# Recognition of a Bacterial Biotin/Lipoyl-Binding Protein by a Helical Minibinder

A site that mixes nonpolar side chains with exposed charges sets its partner two tasks: to cover the first while replacing the water that stabilizes the second. The target here, a bacterial biotin/lipoyl-binding protein or one domain of it, offers such a surface, built from loops and a neighbouring strand.

Target sequence: MHDIKIPKMGQSTVEVDLAKWLVKAGDRVEKGTVLAEVESEKVTLEIESDVAGVVDALLVGENEATEVGVVICRIQPD

Starting binder, 75 residues: SNHGVNFADPEDRRRFESYSSQSAVLIRILELKVRGSAAARAELEEYKQMQRDADSPQEAMFASTELMALLKEVN

In silico complex, binder last:
């Protein structure tokens, strides 16, 4: 099981909102597939899968605040 | 350029270098455009650090995205 975490960002950025999921549990994804959009105070950033596999679970809801380093998604890797 | 980060996947290295090159161009432009604003210069320094700290293509992309947003703000 492979964890997708909020990647590190600017040193002053601690909290981001999960704005939109672009995938759902059971979807097949590739490395580089955009999984979600997160919003910092100034920009929308895209969270990508770093593995090929199948989405196992989404752990953070849309419009929910989350933090850098939190696991937001799990992928069953190929 | 690869600043000591090693990628097993050559495509990750290419993406990282591409975003890092984009950021380098944006930084040079912004250094000229923000000379008159202490707040904008401080913001630029944060994004320069973000670019230096990037360890993945996605983190390099985040730095480029912030730099582009700053350029739009100061135009």

On the target, Pro7, Met9, Val43, Leu45 and Ile47 supply nonpolar surface, while Lys8, Lys31, Lys42, Glu46 and Glu48 supply charge. The binder meets them with three helices and adjoining loops. All structures and outcomes here are computed rather than measured, with the effect of each swap inferred from a prediction of the complex. Each design is made from, and compared with, the best sequence so far, called the template. Swaps always refer to the binder.

1. Glu46Leu + Glu59Asp is predicted to make the binder bind much worse. In the template, Glu46 of helix 2 hydrogen-bonds to target Ser12, including its backbone, while Glu59 of helix 3 lies against target Pro7 and Lys8 and forms a salt bridge with the lysine. Leucine cannot make those hydrogen bonds, and aspartate has less reach. Either could matter, but the model finds no reliable placement for the variant.

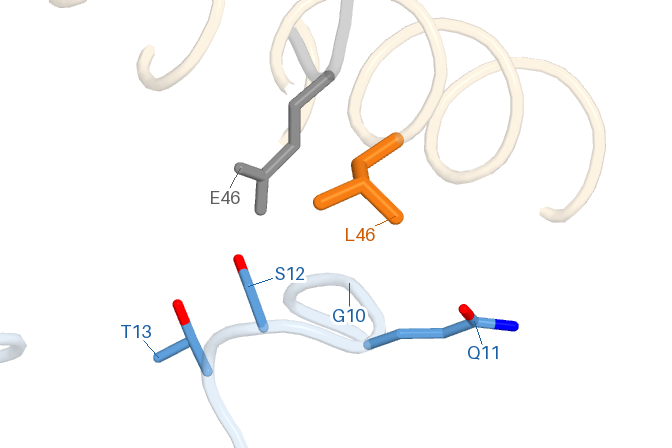
Glu46Leu beside target Gly10, Gln11, Ser12 and Thr13, with the old side chain gray, the new one orange and the target's residues blue. In every panel, a dashed line is a polar contact in that particular model; a bond that most other predictions lack is treated as absent in the text.

2. Asp12Val + Met50Phe likely disfavors complex formation strongly. Valine removes the charge with which helix 1 pairs with target Lys31. In helix 2, phenylalanine puts a rigid ring where a flexible methionine rests on target Met9 and Gly10. The predicted arrangement becomes uncertain, and lost charge cannot be separated from poor fit.

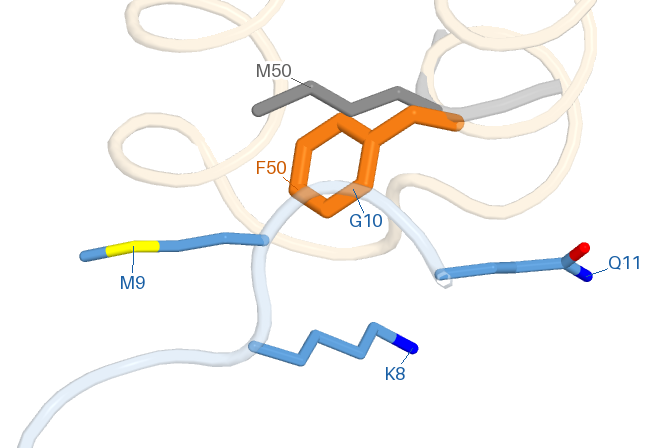
Met50Phe near target Lys8, Met9, Gly10 and Gln11, with the variant laid onto the earlier design's pose.

3. If we introduce Asp9Glu + Asp53Glu + Glu59Lys + Phe62Leu, we can expect far looser binding. The template's Asp9 pairs with target Lys31, Asp53 makes a backbone hydrogen bond with target Lys8, and Phe62 covers target Pro7, Met9 and Leu45. Reversing the charge at 59 could repel Lys8, and leucine offers less surface than the ring. Both explanations are inferences, since no dependable complex emerges.

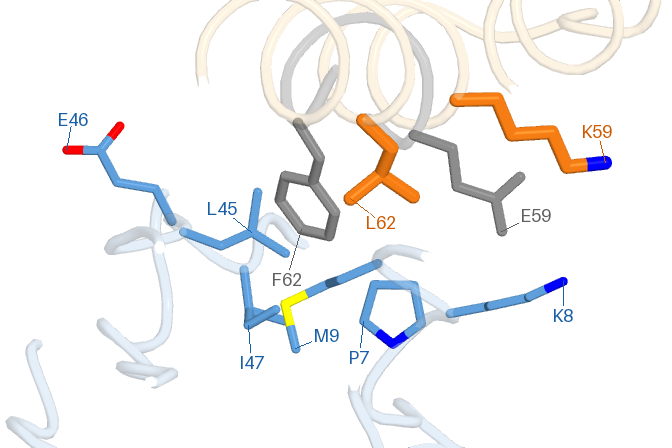
Phe62Leu and Glu59Lys with target Pro7, Lys8, Met9 and Leu45 to Ile47.

4. Asp9Gln + Asp12Glu makes the binder, by prediction, a much poorer partner. Both aspartates, one in a loop and one in helix 1, form salt bridges with target Lys31. The swaps neutralize one and lengthen the other, and the model can no longer place the binder with confidence. Mild as they look, they may upset the charge or geometry around this lysine.

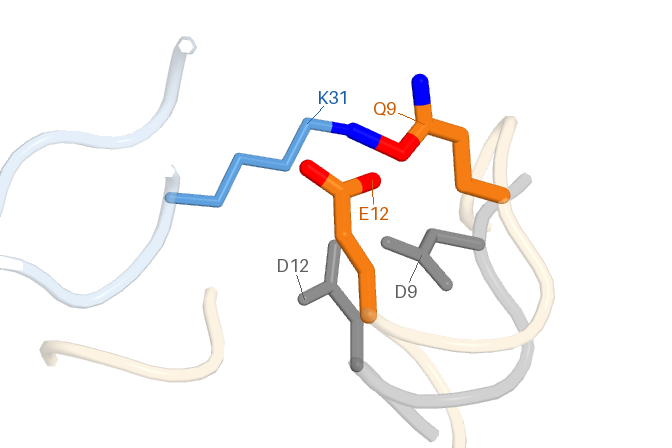
Asp9Gln and Asp12Glu beside target Lys31.

5. Asp12Gln + Glu59Asp is expected to weigh heavily against complex formation. Two salt bridges are at stake: glutamine withdraws a charge from target Lys31, and aspartate shortens the side chain that reaches target Lys8. No trustworthy structure results. Glu59Asp also appears in design 1, which casts suspicion on it, but each time it has a companion that could account for the loss.

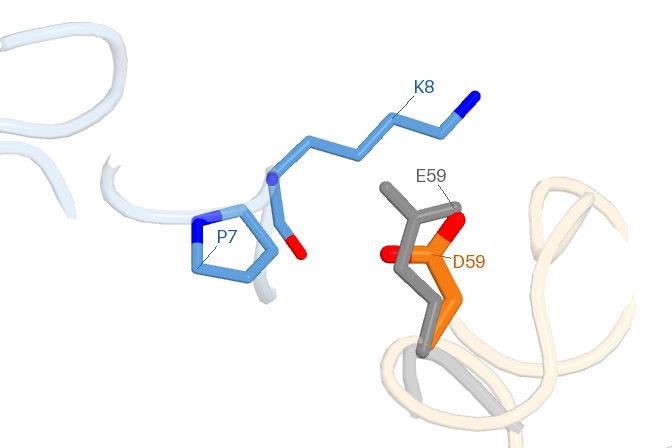
Glu59Asp near target Pro7 and Lys8, with the variant superposed on the earlier design's pose.

6. With Glu43Phe + Phe62Tyr, we should see much looser binding in the model. Glu43 of helix 2 gives up the charge that pairs with target Lys42. Tyrosine keeps the ring at 62 but brings a hydroxyl toward target Pro7, Met9 and Leu45, where burying it without a partner could be costly. The variant's placement is too uncertain to test either idea.

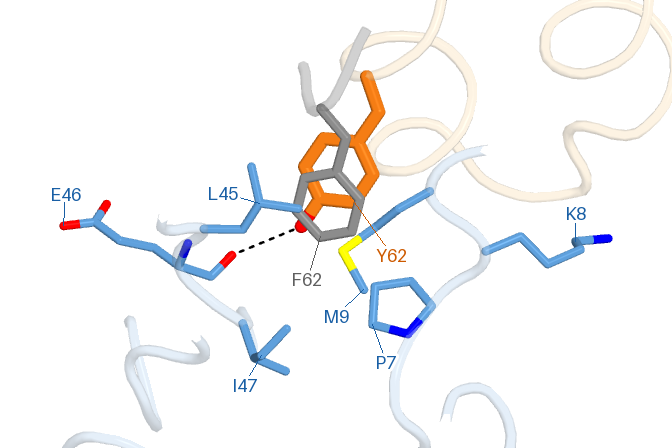
Phe62Tyr among target Pro7, Lys8, Met9 and Leu45 to Ile47.

7. Ser21Ala + Thr65Val is predicted to make the binder bind much better. Thr65 in helix 3 touches target Leu45, whereas Val65 touches both Leu45 and Val43. Valine has threonine's shape with a methyl for the hydroxyl, which should suit these nonpolar neighbours. Binder Glu46 also settles against target Ser12. Position 21 makes no lasting target contact, but alanine may stabilize helix 1 and share the credit. This design becomes the template.

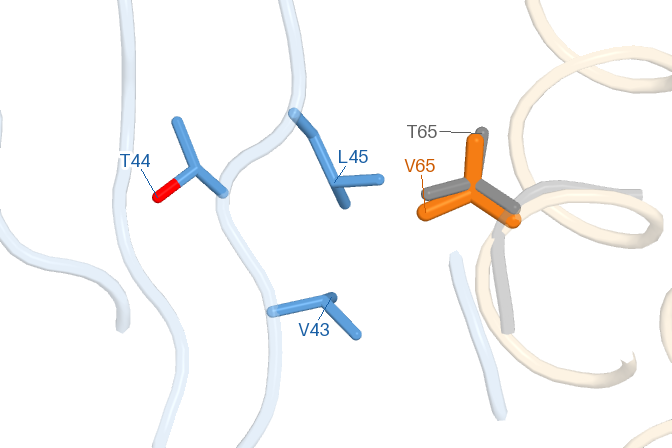
Thr65Val against target Val43, Thr44 and Leu45.

8. Asp53Gln + Val65Ile likely disfavors complex formation. Gln53, in helix 2, keeps the backbone hydrogen bond with target Lys8, and Ile65 keeps both of valine's partners. Binder Glu59 even gains a hydrogen bond to the Lys8 backbone. The contacts do not explain the decline, though removing a negative charge near the lysine might contribute. The template stands.

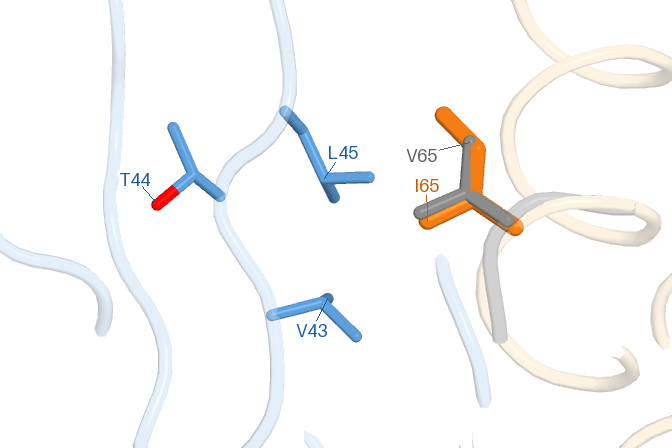
Val65Ile against target Val43, Thr44 and Leu45.

9. If we introduce Asp55Glu + Met61Arg, the prediction is looser binding. Met61 of helix 3 only grazes target Glu46 and Glu48, while arginine forms salt bridges with both. In the preceding loop, Glu55 keeps the bridge to target Lys8 and also leans against it. These added contacts bring no benefit, perhaps because exposed ion pairs must pay for displacing water and immobilizing long side chains.

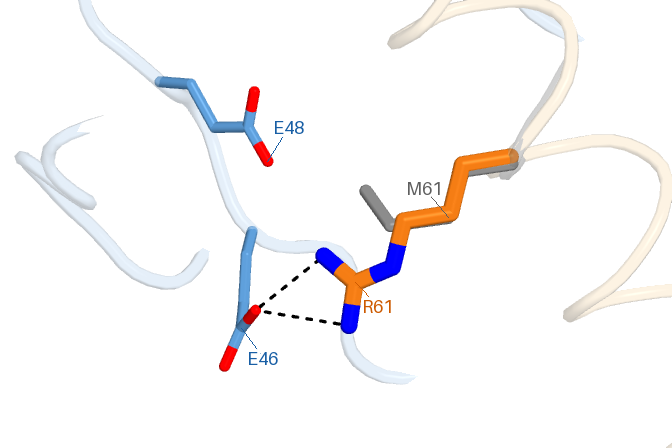
Met61Arg facing target Glu46 and Glu48.

10. Ser18Met + Glu66Tyr makes the binder bind better in the model. Glu66 of helix 3 touches only target Val43. Tyrosine lies against both Val43 and Lys42 and hydrogen-bonds to target Thr13 and Ser40, so its ring and polar tip each find partners. Binder Glu46 loses its close packing with target Ser12. Met18 has no persistent target contact, making tyrosine the likelier, though unproven, source of the gain. Both swaps enter the template.

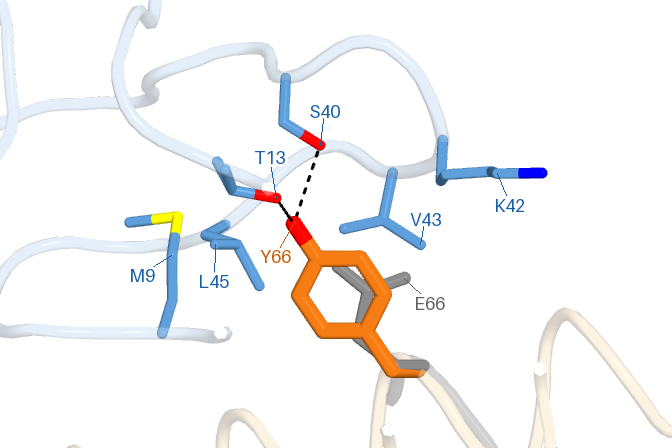
Glu66Tyr with target Met9, Thr13, Ser40, Lys42, Val43 and Leu45.

11. Asp55Glu + Met61Lys likely leaves complex formation about unaffected. Lysine, like arginine, bridges to target Glu46 and Glu48, and Glu55 still pairs with target Lys8, but binder Tyr66 loses its hydrogen bond to target Thr13. Gains and losses may cancel. The template is unchanged, and because it differs from that of design 9, lysine and arginine cannot be compared cleanly.

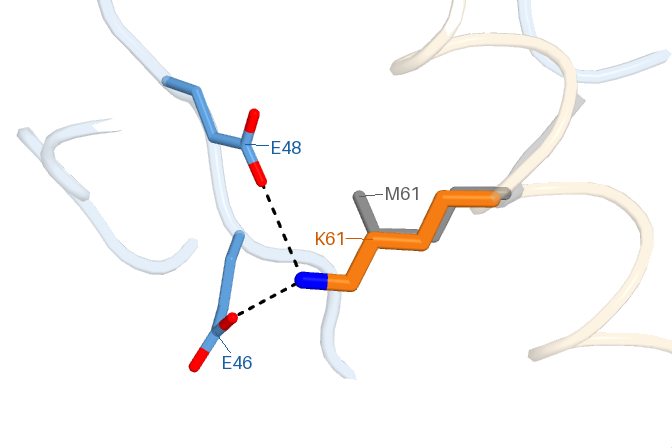
Met61Lys facing target Glu46 and Glu48.

12. With Met50Trp + Asp55Glu, we can expect looser binding. Tryptophan extends methionine's contacts from target Met9 and Gly10 to Ser12 and Val14, and hydrogen-bonds to the Met9 backbone. Binder Phe62 also reaches target Ile47. However, Glu55 now only brushes target Lys8, and two hydrogen bonds disappear: binder Glu46 to the target Ser12 backbone, and binder Tyr66 to target Thr13. The bulky indole may gain its contacts at its neighbours' expense.

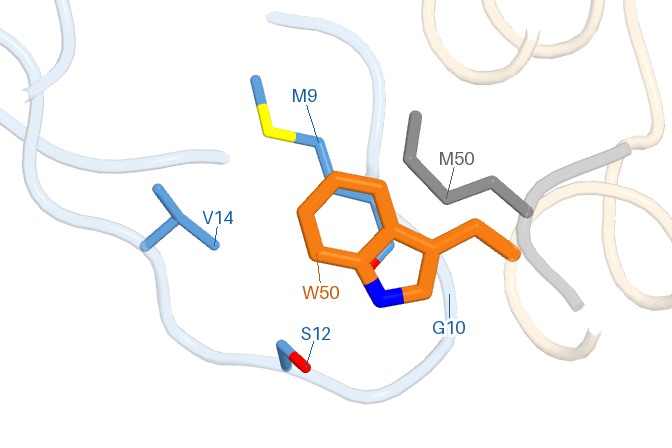
Met50Trp over target Met9, Gly10, Ser12 and Val14.

13. Arg15Pro + Asp55Glu is predicted to make the binder bind worse. Arg15 forms a salt bridge with target Glu48, whereas proline makes no lasting contact and, lacking a backbone NH, may disturb helix 1. Glu55 retains its bridge to target Lys8. Since Asp55Glu is also part of the neutral design 11, the swap at 15 is the more probable cause.

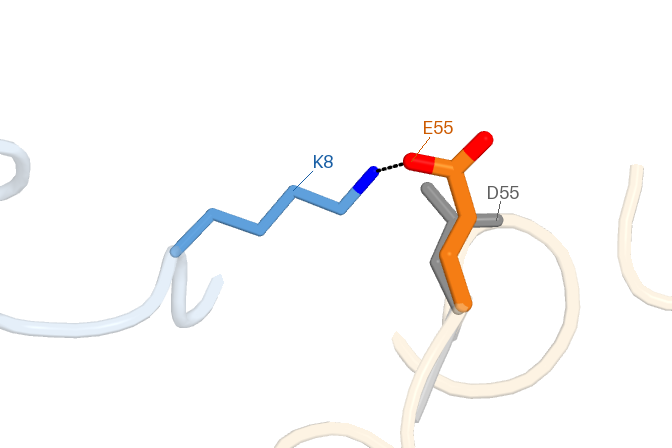
Asp55Glu beside target Lys8.

14. Arg15Phe + Met50Arg + Asp53Leu + Phe62His likely disfavors complex formation by a wide margin. The swaps remove the charge facing target Glu48 and an acid near target Lys8, while placing polar groups at 50 and 62, which both cover target Met9 in the template. Chemistry is plausibly mismatched in several places, but the model settles on no credible complex and no single swap can be blamed.

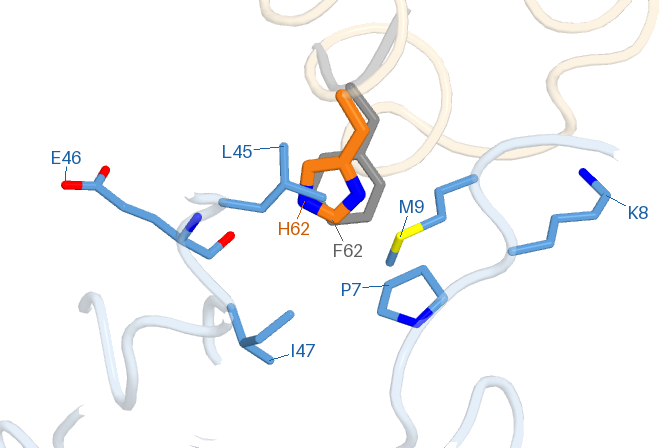
Phe62His near target Pro7, Lys8, Met9 and Leu45 to Ile47, with the variant laid onto the earlier design's pose.

15. If we introduce Arg28Ser + Arg35Ala + Met61Lys + Ser64Leu, the prediction is tighter binding. Lys61 turns methionine's glancing contact into a salt bridge with target Glu46. Positions 28 and 35 in helix 1 and 64 in helix 3 have no sustained target contact before or after. Because Met61Lys brings no net gain in design 11, these three may help indirectly, through the binder's fold or overall charge. All four swaps join the template.

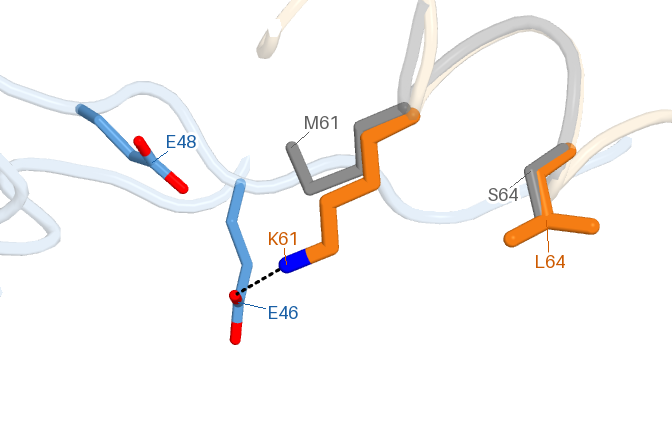
Met61Lys and Ser64Leu, shown with target Glu46 and Glu48.

16. Glu43Tyr + Tyr66Val makes the binder a poorer partner in the model. Tyr43 loses the salt bridge to target Lys42 and finds no replacement. Val66 touches only target Val43, giving up tyrosine's contact with Lys42 and its hydrogen bonds to Thr13 and Ser40. Binder Val65 also slips off target Val43. Both swaps take a partner from Lys42, which may explain the decline.

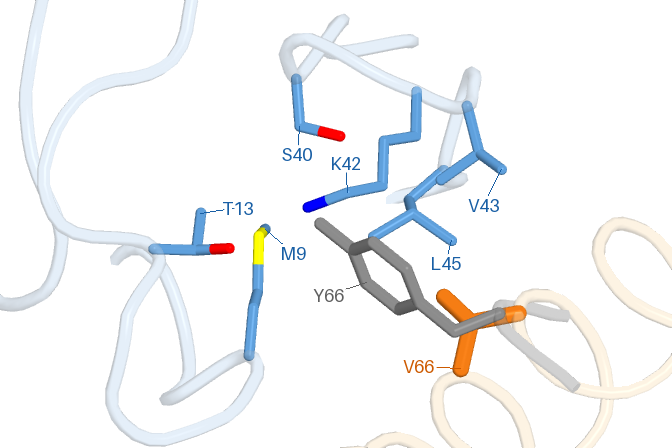
Tyr66Val with target Met9, Thr13, Ser40, Lys42, Val43 and Leu45.

17. Val65Ile + Tyr66Phe likely leaves complex formation much as it is. Ile65 still meets target Val43 and Leu45. Phenylalanine forfeits the hydroxyl's hydrogen bonds but stays against target Lys42 and Val43 and adds Met9, while binder Glu46 regains its close fit with target Ser12. The ring at 66 therefore seems to matter more than the hydroxyl, although the new packing could be compensating. The template is retained.

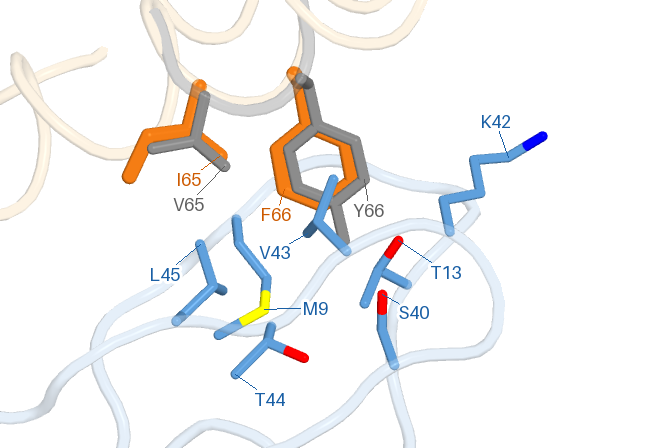
Val65Ile and Tyr66Phe with target Met9, Thr13, Ser40 and Lys42 to Leu45.

18. With Ala54Glu + Val65Trp, we can expect far looser binding. Ala54, in a loop, scarcely reaches target Lys8, and glutamate would add another acid to those already nearby. Tryptophan is probably too large for the space against target Val43 and Leu45 that accepts valine or isoleucine. Without a reliable modelled complex, neither swap can be singled out.

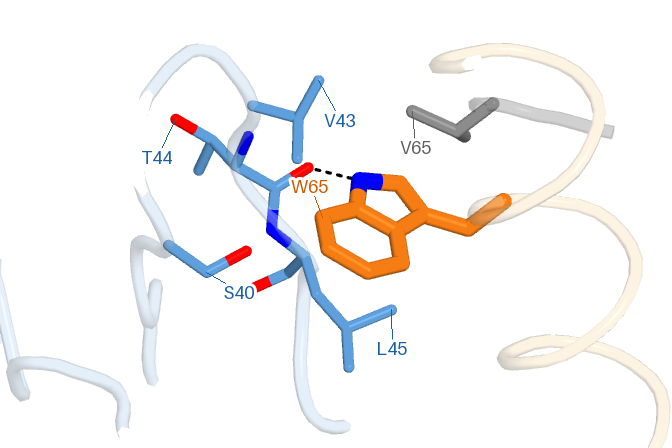
Val65Trp near target Ser40, Val43, Thr44 and Leu45.

The best sequence overall is design 15, which carries Ser18Met + Ser21Ala + Arg28Ser + Arg35Ala + Met61Lys + Ser64Leu + Thr65Val + Glu66Tyr. Its interface is modelled with confidence, and it is predicted to bind far better than the starting binder.

Final binder: SNHGVNFADPEDRRRFEMYSAQSAVLISILELKVAGSAAARAELEEYKQMQRDADSPQEAKFALVYLMALLKEVN

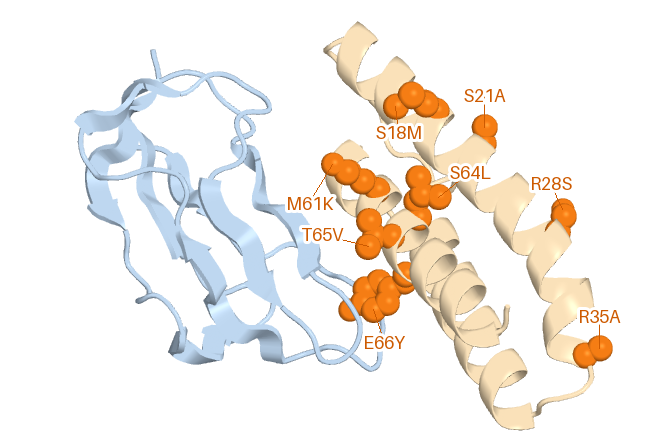
The whole final complex, with the target pale blue, the binder pale orange and the side chains that differ from the start as orange spheres.

The predictions favor a binder that covers the target's nonpolar patch with well-fitted side chains. That means Phe62 over target Pro7, Met9 and Leu45, flexible Met50 over Met9 and Gly10, a compact hydrophobe such as valine at 65 against Val43 and Leu45, and an aromatic ring at 66 against Lys42 and Val43. Binder Gln58, never varied, extends this cover to target Ile47 and hydrogen-bonds to the Glu48 backbone.

Around the patch, the predictions favor keeping the polar partners in place: binder Asp9 and Asp12 for target Lys31, Asp53, Asp55 and Glu59 for Lys8, Glu43 for Lys42, and Glu46 for Ser12. Binder Arg15 and Lys61 answer the target's Glu48 and Glu46. Since swaps always come in groups, these individual preferences remain inferences. The changes to avoid appear to be removing or reversing the established charges, putting large rings at 50 or 65, replacing Phe62 with a smaller or more polar residue, and losing the ring at 66. An extra salt bridge or a broader contact does not by itself ensure tighter predicted binding.